Computed effects of mutations in a minibinder against a GntR family transcriptional regulator

The target is a bacterial GntR family transcriptional regulator, and the binder is a 94-residue minibinder. The site poses a mixed chemical problem. Its middle is nonpolar, with the target's M50 flanked by P49, A39 and V38, and it calls for side chains that shed water readily. Around this patch lie charged target residues, K54, D61 and R67, which call for partners of opposite charge. The target's N48, in a loop, adds a polar point of contact. A binder must satisfy all three demands on one surface.

Target sequence: MIHIDPRDGTPIYRQIIDQVKRMVLTGGLVPGDQVEPVASLAARVHVNPMTVSKAYSALVDAGVLERRRGVGLFVAAAVRRNTRDDREELLDRELRSAAALLVQMQIEEDEAARRLCEHMRDFRVEEGNDHE

Starting binder sequence: GPLRFTPEEYAERFVAQLRHQFARLAARGLAGPEVARALERFRADVLRALPDPAFVETLALFVDSPYNPNEQLFEDGEELIRFLDFFKREFIDP

Modelled complex:
Amino acid sequence: MIHIDPRDGTPIYRQIIDQVKRMVLTGGLVPGDQVEPVASLAARVHVNPMTVSKAYSALVDAGVLERRRGVGLFVAAAVRRNTRDDREELLDRELRSAAALLVQMQIEEDEAARRLCEHMRDFRVEEGNDHE
Amino acid sequence: GPLRFTPEEYAERFVAQLRHQFARLAARGLAGPEVARALERFRADVLRALPDPAFVETLALFVDSPYNPNEQLFEDGEELIRFLDFFKREFIDP
Repeated sequence: MIHIDPRDGTPIYRQIIDQVKRMVLTGGLVPGDQVEPVASLAARVHVNPMTVSKAYSALVDAGVLERRRGVGLFVAAAVRRNTRDDREELLDRELRSAAALLVQMQIEEDEAARRLCEHMRDFRVEEGNDHE
Repeated sequence: GPLRFTPEEYAERFVAQLRHQFARLAARGLAGPEVARALERFRADVLRALPDPAFVETLALFVDSPYNPNEQLFEDGEELIRFLDFFKREFIDP
């Protein structure tokens, strides 16, 4: 679900673009999924509808979203051509960011690995509970 | 909620916001007469769509939302034209 962090230095329209792209890359949105209409998103996150429209227009131009006449905007069918390389680039970027922070905080590699594994285990437990 | 303005007033106010954005770009040399002509064609498209009550509700959403006249919403005239085309496809000719 898209959320806006006004304290993030990233412009609001860029936050929307980046979050939609991330959801598509990670499988949270798949080809054929309908995205939240401009009016609904603008009202929910309290932003100017022109800002939402700007973000969505850029996503259509980039081939991430496509319009279905009379229905709305959908994740484009062509987007399922995202390669393994694109997913690996996202993972590497996130790991580099985390590693920089861990080094700055002087966290030992073994401790960092243990904490990551704990979080991964916690997420797996939450997924199992969601299936009840 | 209830509409604050007539359909024609909503159209005028919406187009005025876009004209203000154009004027800011033009003052910086980032938009020219071609963009102004696109805005006039767009105004005609908006006026043509006013008989549709659902479209008027959409205009009300855009016009009644907070608008910061000091915010640059578009980087240049090309982006403004792309927004006009997007708006037409999404809300006028869906």

In the starting design, F14, Q17 and L18 on the binder's helix 1 lie against the target's M50. L61 and F62 on helix 3 cover P49 and its neighbors, and the loop that follows, including S65, P66 and L73, reaches N48, P49, M50 and K54. Helix 4 supplies E79 and R82, which form salt bridges with K54 and D61, and also F83, F86, R89 and F91. Both the structures and the effects described here come from computation; nothing was measured in an experiment. Each mutant is built from the running best, which it replaces only if it is predicted to bind better.

1. Were the binder to take on Q17M, the predicted result would be a large improvement in binding, and the mutant becomes the running best. Residue 17 is on helix 1, facing the target's M50. Glutamine touches M50 before the mutation and methionine does so after it. The likely reason is polarity: methionine is nonpolar like its neighbor, whereas glutamine brings an amide that M50 cannot satisfy. Elsewhere, the backbones of the binder's F62 and S65 gain hydrogen bonds to the target's N48, while L61 and S65 move off P49.

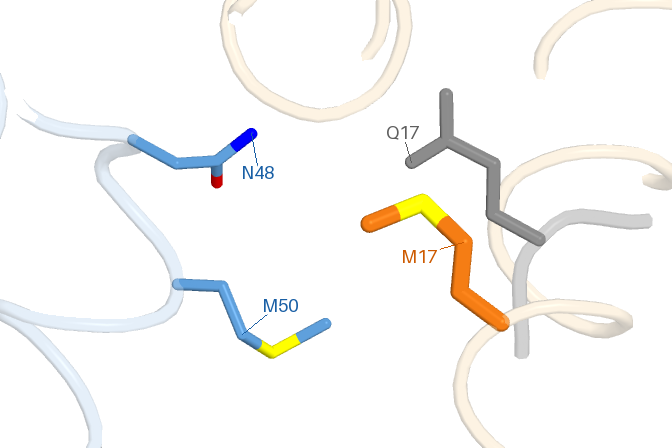
Close-up of Q17M, with the old side chain in gray, the new one in orange, and the target's N48 and M50 in blue. Here and below, any dashes link polar atoms that lie close in one sampled model; the description keeps to bonds found in a majority of the models.

2. G1S appears to have essentially no effect on predicted binding to the target, and the running best is kept. Residue 1 is in the loop at the start of the binder, and neither glycine nor serine there makes a lasting contact with the target. The model does lose two contacts to the target's R67, a salt bridge from E90 and a backbone hydrogen bond from D93. The prediction does not seem to depend heavily on either one in this setting.

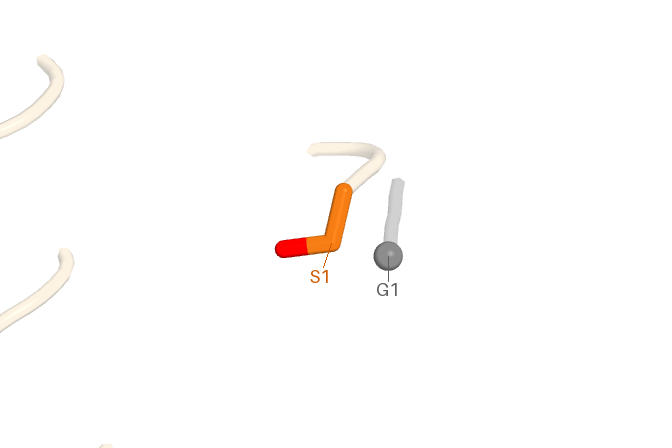
Close-up of G1S, where no target residue is close enough to be drawn.

3. In the F91W variant, predicted recognition of the target is intact, about level with the running best, which stays in place. Residue 91 is near the end of helix 4, where phenylalanine rests against the target's V38. Tryptophan keeps that contact, and L61 regains one with P49. Both side chains are large, aromatic and mostly nonpolar, which probably explains why the exchange makes so little difference beside a small nonpolar valine.

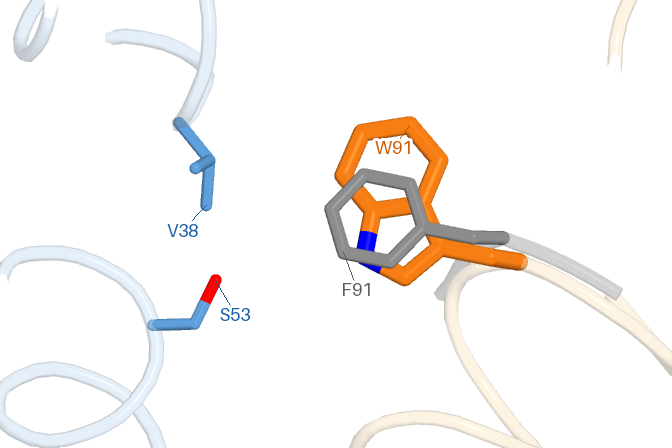
Close-up of F91W with the target's V38 and S53.

4. Of the two, the running best and the L18M variant, the better predicted binder of the target is the running best, by a wide margin, so the mutation is dropped. L18 is on helix 1 beside residue 17 and touches the target's M50. Methionine is also nonpolar and still touches M50, and L61 even gains a contact with P49. The contacts therefore do not explain the decline; they show only that keeping a contact is no guarantee of keeping the predicted affinity.

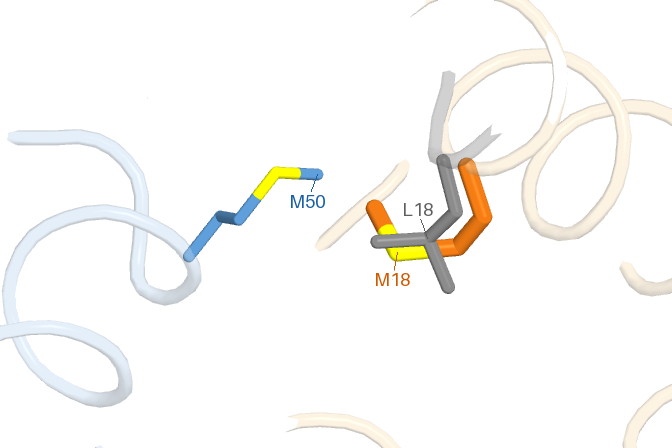
Close-up of L18M with the target's M50.

5. A change is made to the binder: F86M. The predicted outcome for binding is a steep decline, and the running best stands. F86 is on helix 4, and its aromatic ring reaches four target residues, S53, Y56, S57 and L73. The model cannot place methionine reliably, so none of these contacts can be counted on. A plausible reason is that a slim, flexible chain does not fill the space that the broad ring occupies.

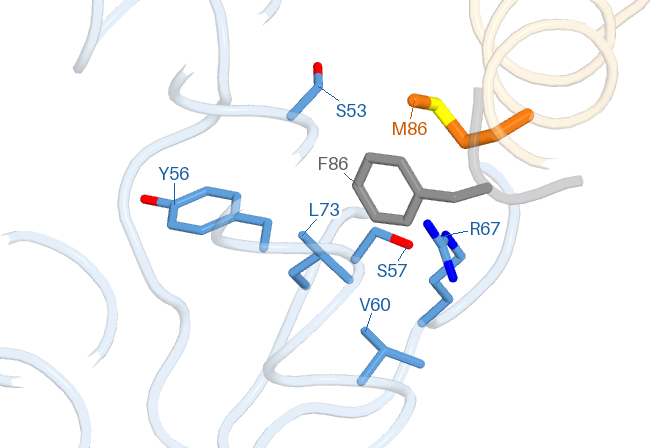
Close-up of F86M with the target's S53, Y56, S57, V60, R67 and L73.

6. Outcome of P66A: the mutation is predicted to destabilize the complex with the target, plainly though not drastically, and it is not carried forward. P66 is in the loop after helix 3, where its backbone hydrogen-bonds to the target's N48. Alanine keeps this bond, as expected for a contact that does not use the side chain. The contacts thus leave the loss unexplained. Alanine is smaller and lacks proline's rigid ring, so the loop may be held less firmly.

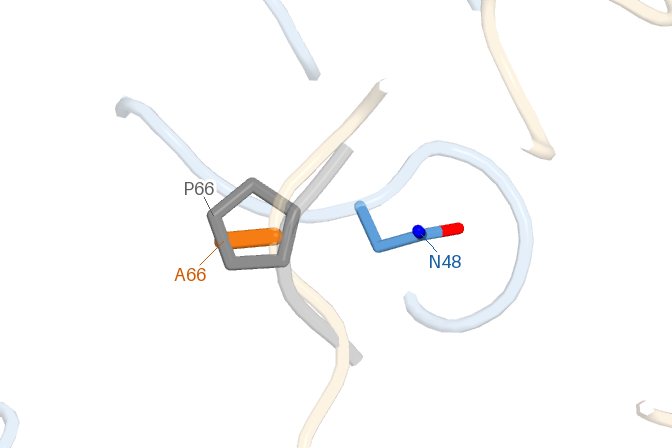
Close-up of P66A with the target's N48.

7. Were the binder to take on Q72M, the predicted result would be a severe loss of binding, and the running best remains as it was. Q72 is in the loop before helix 4, where it only grazes the target's Y13. Methionine makes no lasting contact at all. L61 gains a contact with P49, but F83 on helix 4 loses its hold on M50. Exchanging a polar side chain for a nonpolar one that finds no partner may be part of the cost, though the contacts at this position are too slight to settle the matter.

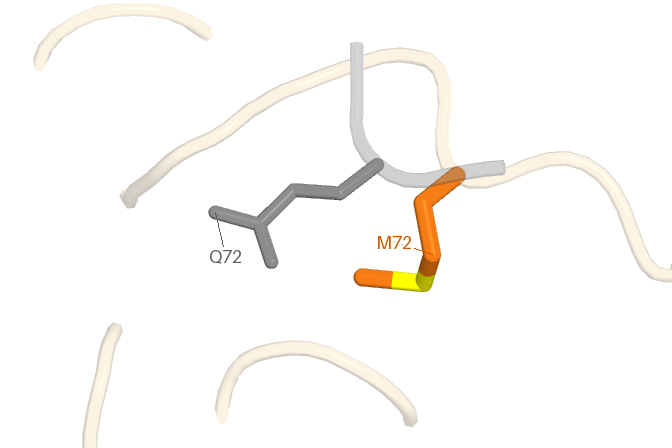
Close-up of Q72M, where no target residue is close enough to be drawn.

8. E79Y appears to impair predicted binding to the target severely, and the mutation is set aside. E79 is on helix 4, where its negative charge forms a salt bridge with the target's positively charged K54. Tyrosine is neutral, and the model does not settle on a position for it. The loss of the charge pairing is the likeliest reason for the decline, since tyrosine's ring and hydroxyl cannot replace a full negative charge.

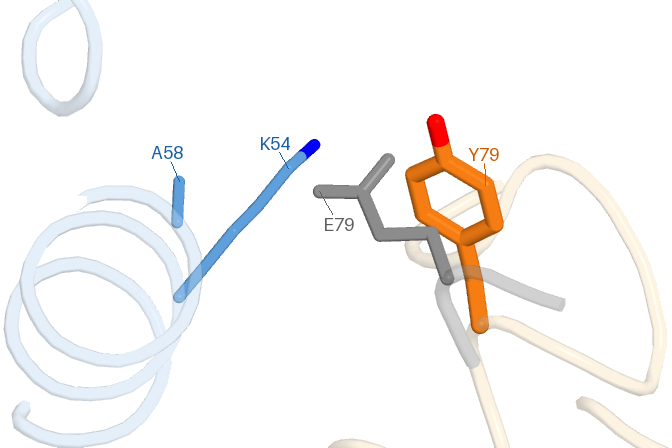
Close-up of E79Y with the target's K54 and A58.

9. In the E71D + F91V variant, predicted recognition of the target is far poorer, and the running best is retained. E71, in the loop before helix 4, passes close to the target's P11, I12 and Y13 without a firm contact, while F91 rests against V38. Neither new side chain has a dependable position. Both are smaller than the ones they replace, so lost reach is a reasonable inference, but the pair was modelled together and the blame cannot be divided.

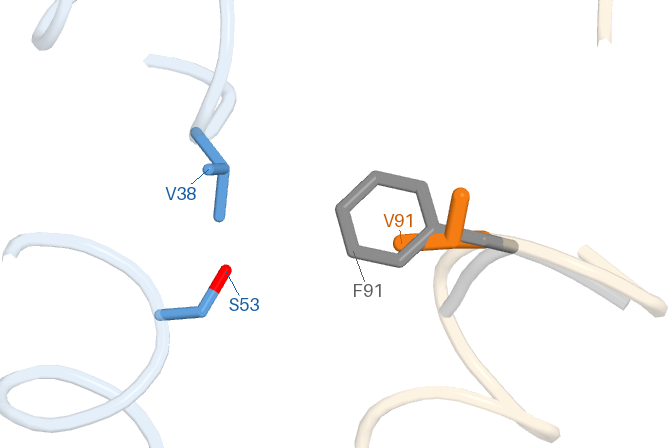
Close-up of F91V with the target's V38 and S53.

10. Of the two, the running best and the L3F + A26R variant, the better predicted binder of the target is the variant, by a plain margin, and it becomes the running best. Residue 3 is near the start of the binder and residue 26 is on helix 1. None of the four side chains, old or new, makes a lasting contact with the target. The interface therefore does not account for the gain. An effect within the binder itself is possible, but the contacts cannot show it or say which mutation matters.

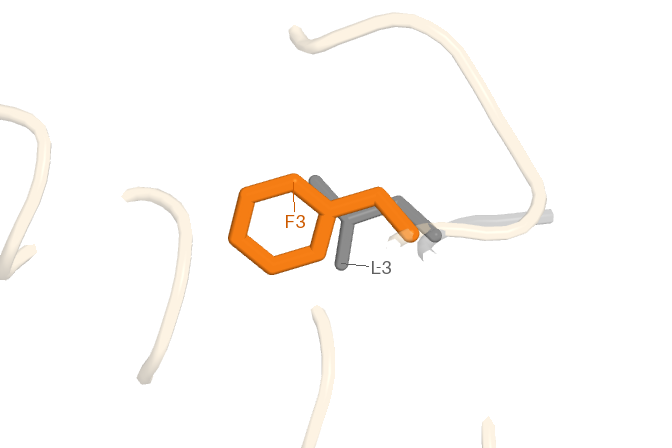
Close-up of L3F, where no target residue is close enough to be drawn.

11. A change is made to the binder: M17E. The predicted outcome for binding is a large decline, and methionine stays in the running best. On helix 1, M17 lies against the target's M50, whereas glutamate hardly reaches it. L18 also comes away from M50, and the backbone hydrogen bonds from F62 and S65 to N48 disappear, with only a contact between S65 and P49 gained. A negative charge facing a nonpolar methionine is poorly matched, which fits the result.

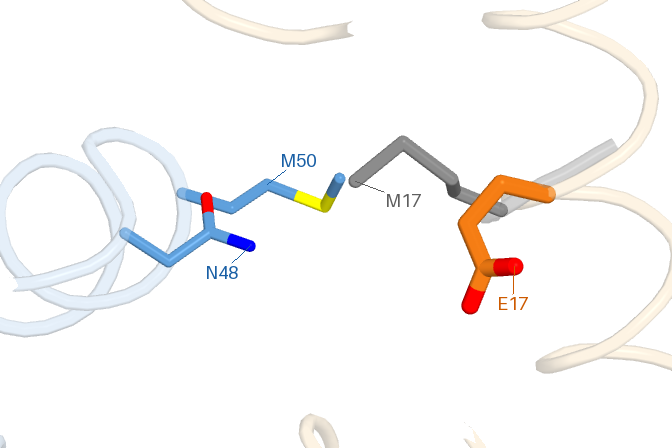
Close-up of M17E with the target's N48 and M50.

12. Outcome of P66V: the mutation is predicted to destabilize the complex with the target strongly, so proline is kept. In the loop after helix 3, valine preserves the backbone hydrogen bond from residue 66 to the target's N48. Around it, however, F62 and S65 lose their own backbone bonds to N48, and F74 leaves K54, while S65 gains P49. Valine is nonpolar and close to proline in size, so neither property explains the loss; as with alanine, the missing rigid ring is a possible cause.

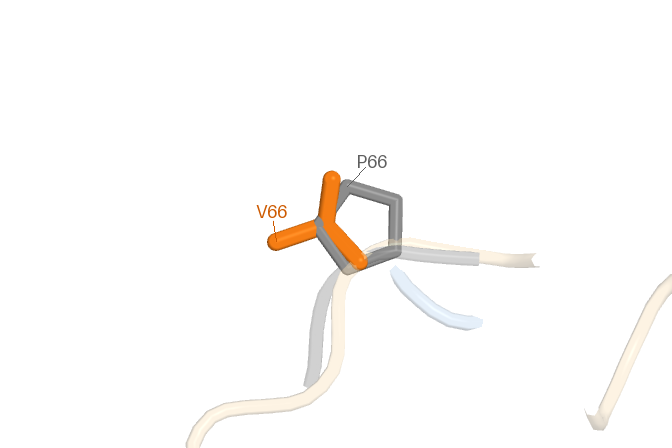
Close-up of P66V, where no target residue is close enough to be drawn.

13. Were the binder to take on R89W + E90A, the predicted result would be a plain loss of binding, and neither mutation is adopted. Both residues are on helix 4 near the target's R67. R89 touches R67 and hydrogen-bonds to it through its backbone, and E90 forms a salt bridge with it. Tryptophan spreads over R67, G72 and L73, but the backbone bond is gone, and alanine contacts nothing. Losing both the bond and the charge pairing may explain the decline, though G1S gave up the same salt bridge at little cost, and the two mutations cannot be separated.

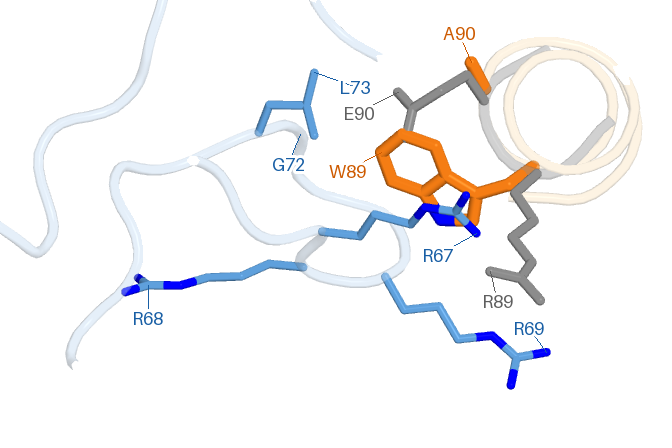
Close-up of R89W + E90A with the target's R67, R68, R69, G72 and L73.

14. Y67P appears to impair predicted binding to the target greatly, and the running best is unchanged. Y67 is in the loop after helix 3, where its side chain lies against the target's N48. Proline only skims N48 and M50. Nearby, F62 and S65 lose their backbone hydrogen bonds to N48, and S65 no longer rests against it either. The smaller proline lacks tyrosine's aromatic ring and hydroxyl, and so probably covers this polar spot less well.

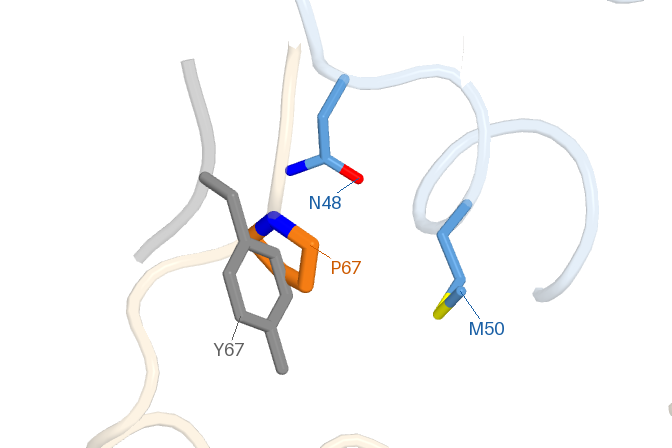
Close-up of Y67P with the target's N48 and M50.

15. In the L73M variant, predicted recognition of the target is poorer by a plain margin, and leucine is retained. L73 is in the loop just before helix 4. It touches the target's M50 and hydrogen-bonds through its backbone to K54. Methionine does both as well, and it is similarly nonpolar. The contacts give no reason for the decline, which may reflect a difference in shape too fine for them to show.

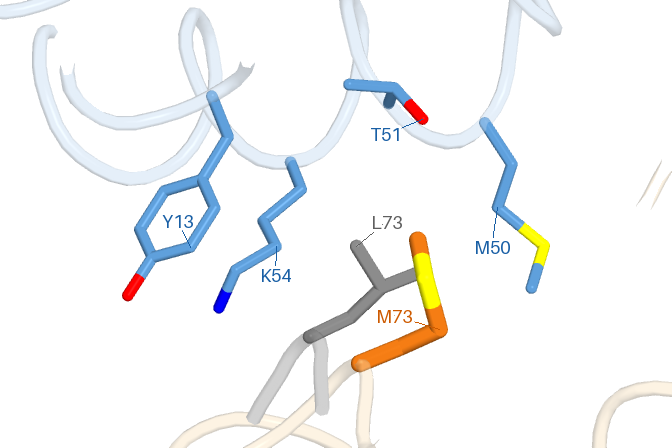
Close-up of L73M with the target's Y13, M50, T51 and K54.

16. Of the two, the running best and the S65P + R89D variant, the better predicted binder of the target is the running best, by a wide margin. In the loop, S65 contacts N48 and hydrogen-bonds to it through its backbone; proline merely brushes past. On helix 4, aspartate still touches R67 but without the backbone bond R89 made. M17 and L18 also leave M50, F62 loses its bond to N48, and F86 gains V38. So many lost contacts fit the decline, but the share of each mutation is unknown.

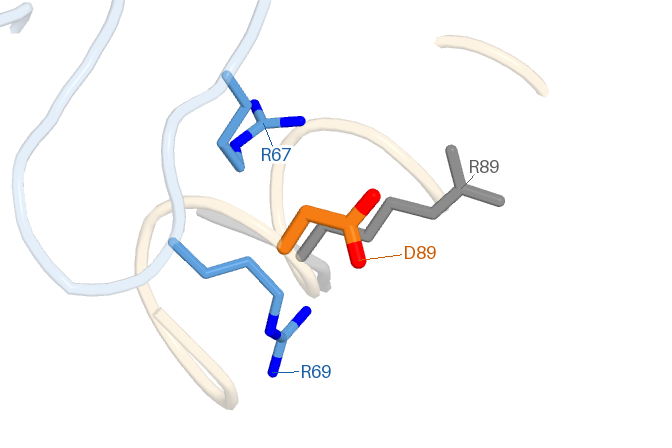
Close-up of R89D with the target's R67 and R69.

17. A change is made to the binder: L73Y. The predicted outcome for binding is a sharp decline, and leucine again stays. Tyrosine keeps both the contact with the target's M50 and the backbone hydrogen bond to K54. The cost appears elsewhere: F14, M17 and L18 on helix 1 all lose M50, while F74 gains it. Tyrosine is much bulkier than leucine, and it may crowd the helix away from the methionine they share.

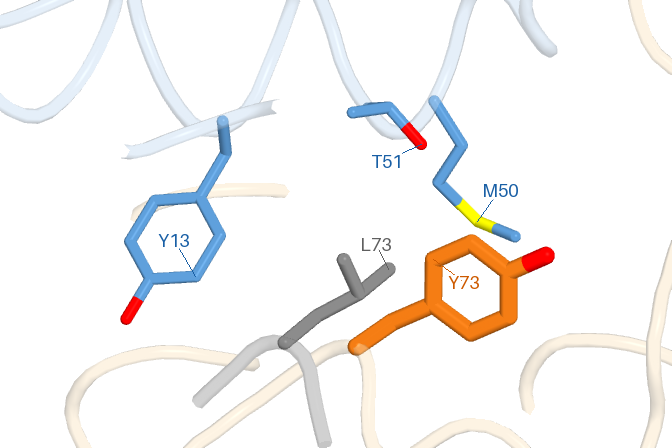
Close-up of L73Y with the target's Y13, M50 and T51.

18. Outcome of F14V: the mutation is predicted to stabilize the complex with the target, by a plain margin, and valine enters the running best. Residue 14 is on helix 1, where phenylalanine lies against M50 and valine scarcely meets it. A contact is thus given up while the prediction improves. The smaller side chain may relieve crowding around M50, where several binder residues meet, but the contacts do not prove this.

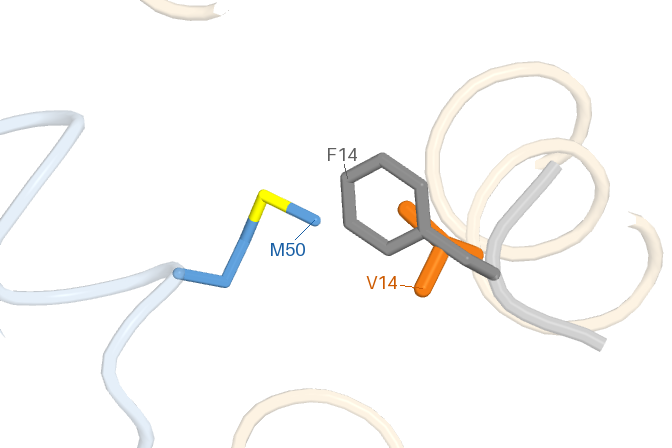
Close-up of F14V with the target's M50.

The overall best is this last mutant, which carries Q17M, L3F + A26R and F14V. It is predicted to bind far better than the starting design, and its modelled interface is confident.

Final binder sequence: GPFRFTPEEYAERVVAMLRHQFARLRARGLAGPEVARALERFRADVLRALPDPAFVETLALFVDSPYNPNEQLFEDGEELIRFLDFFKREFIDP

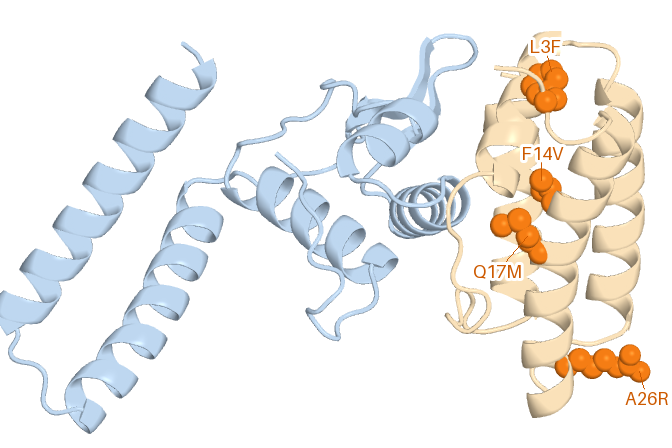
The whole final complex, with the target in pale blue, the binder in pale orange, and the side chains that differ from the start as orange spheres.

For this target, the predictions favor a nonpolar helix 1 facing M50, with methionine at 17, where glutamine and glutamate both fare worse, and leucine at 18. At 14, the smaller valine is preferred to phenylalanine, so more contact with M50 is not always better. In the loops, they favor proline at 66, tyrosine at 67 and leucine at 73, where even methionine costs something and tyrosine costs more; glutamine at 72 is also best left alone. The backbone bonds to N48 from 62, 65 and 66 recur in the final model, but keeping the one at 66 does not rescue a mutant.

On helix 4, the predictions favor an acid at 79 for K54 and a broad aromatic at 86. R82 pairs with D61 in both the starting and final models but was never varied. At 91, phenylalanine and tryptophan serve about equally well, while valine was tried only alongside E71D and remains in doubt. Arginine at 89 and glutamate at 90 look worth keeping near R67, though they too were changed only in combination. What to avoid is a charge facing M50, a neutral residue opposite K54, and extra bulk at 73.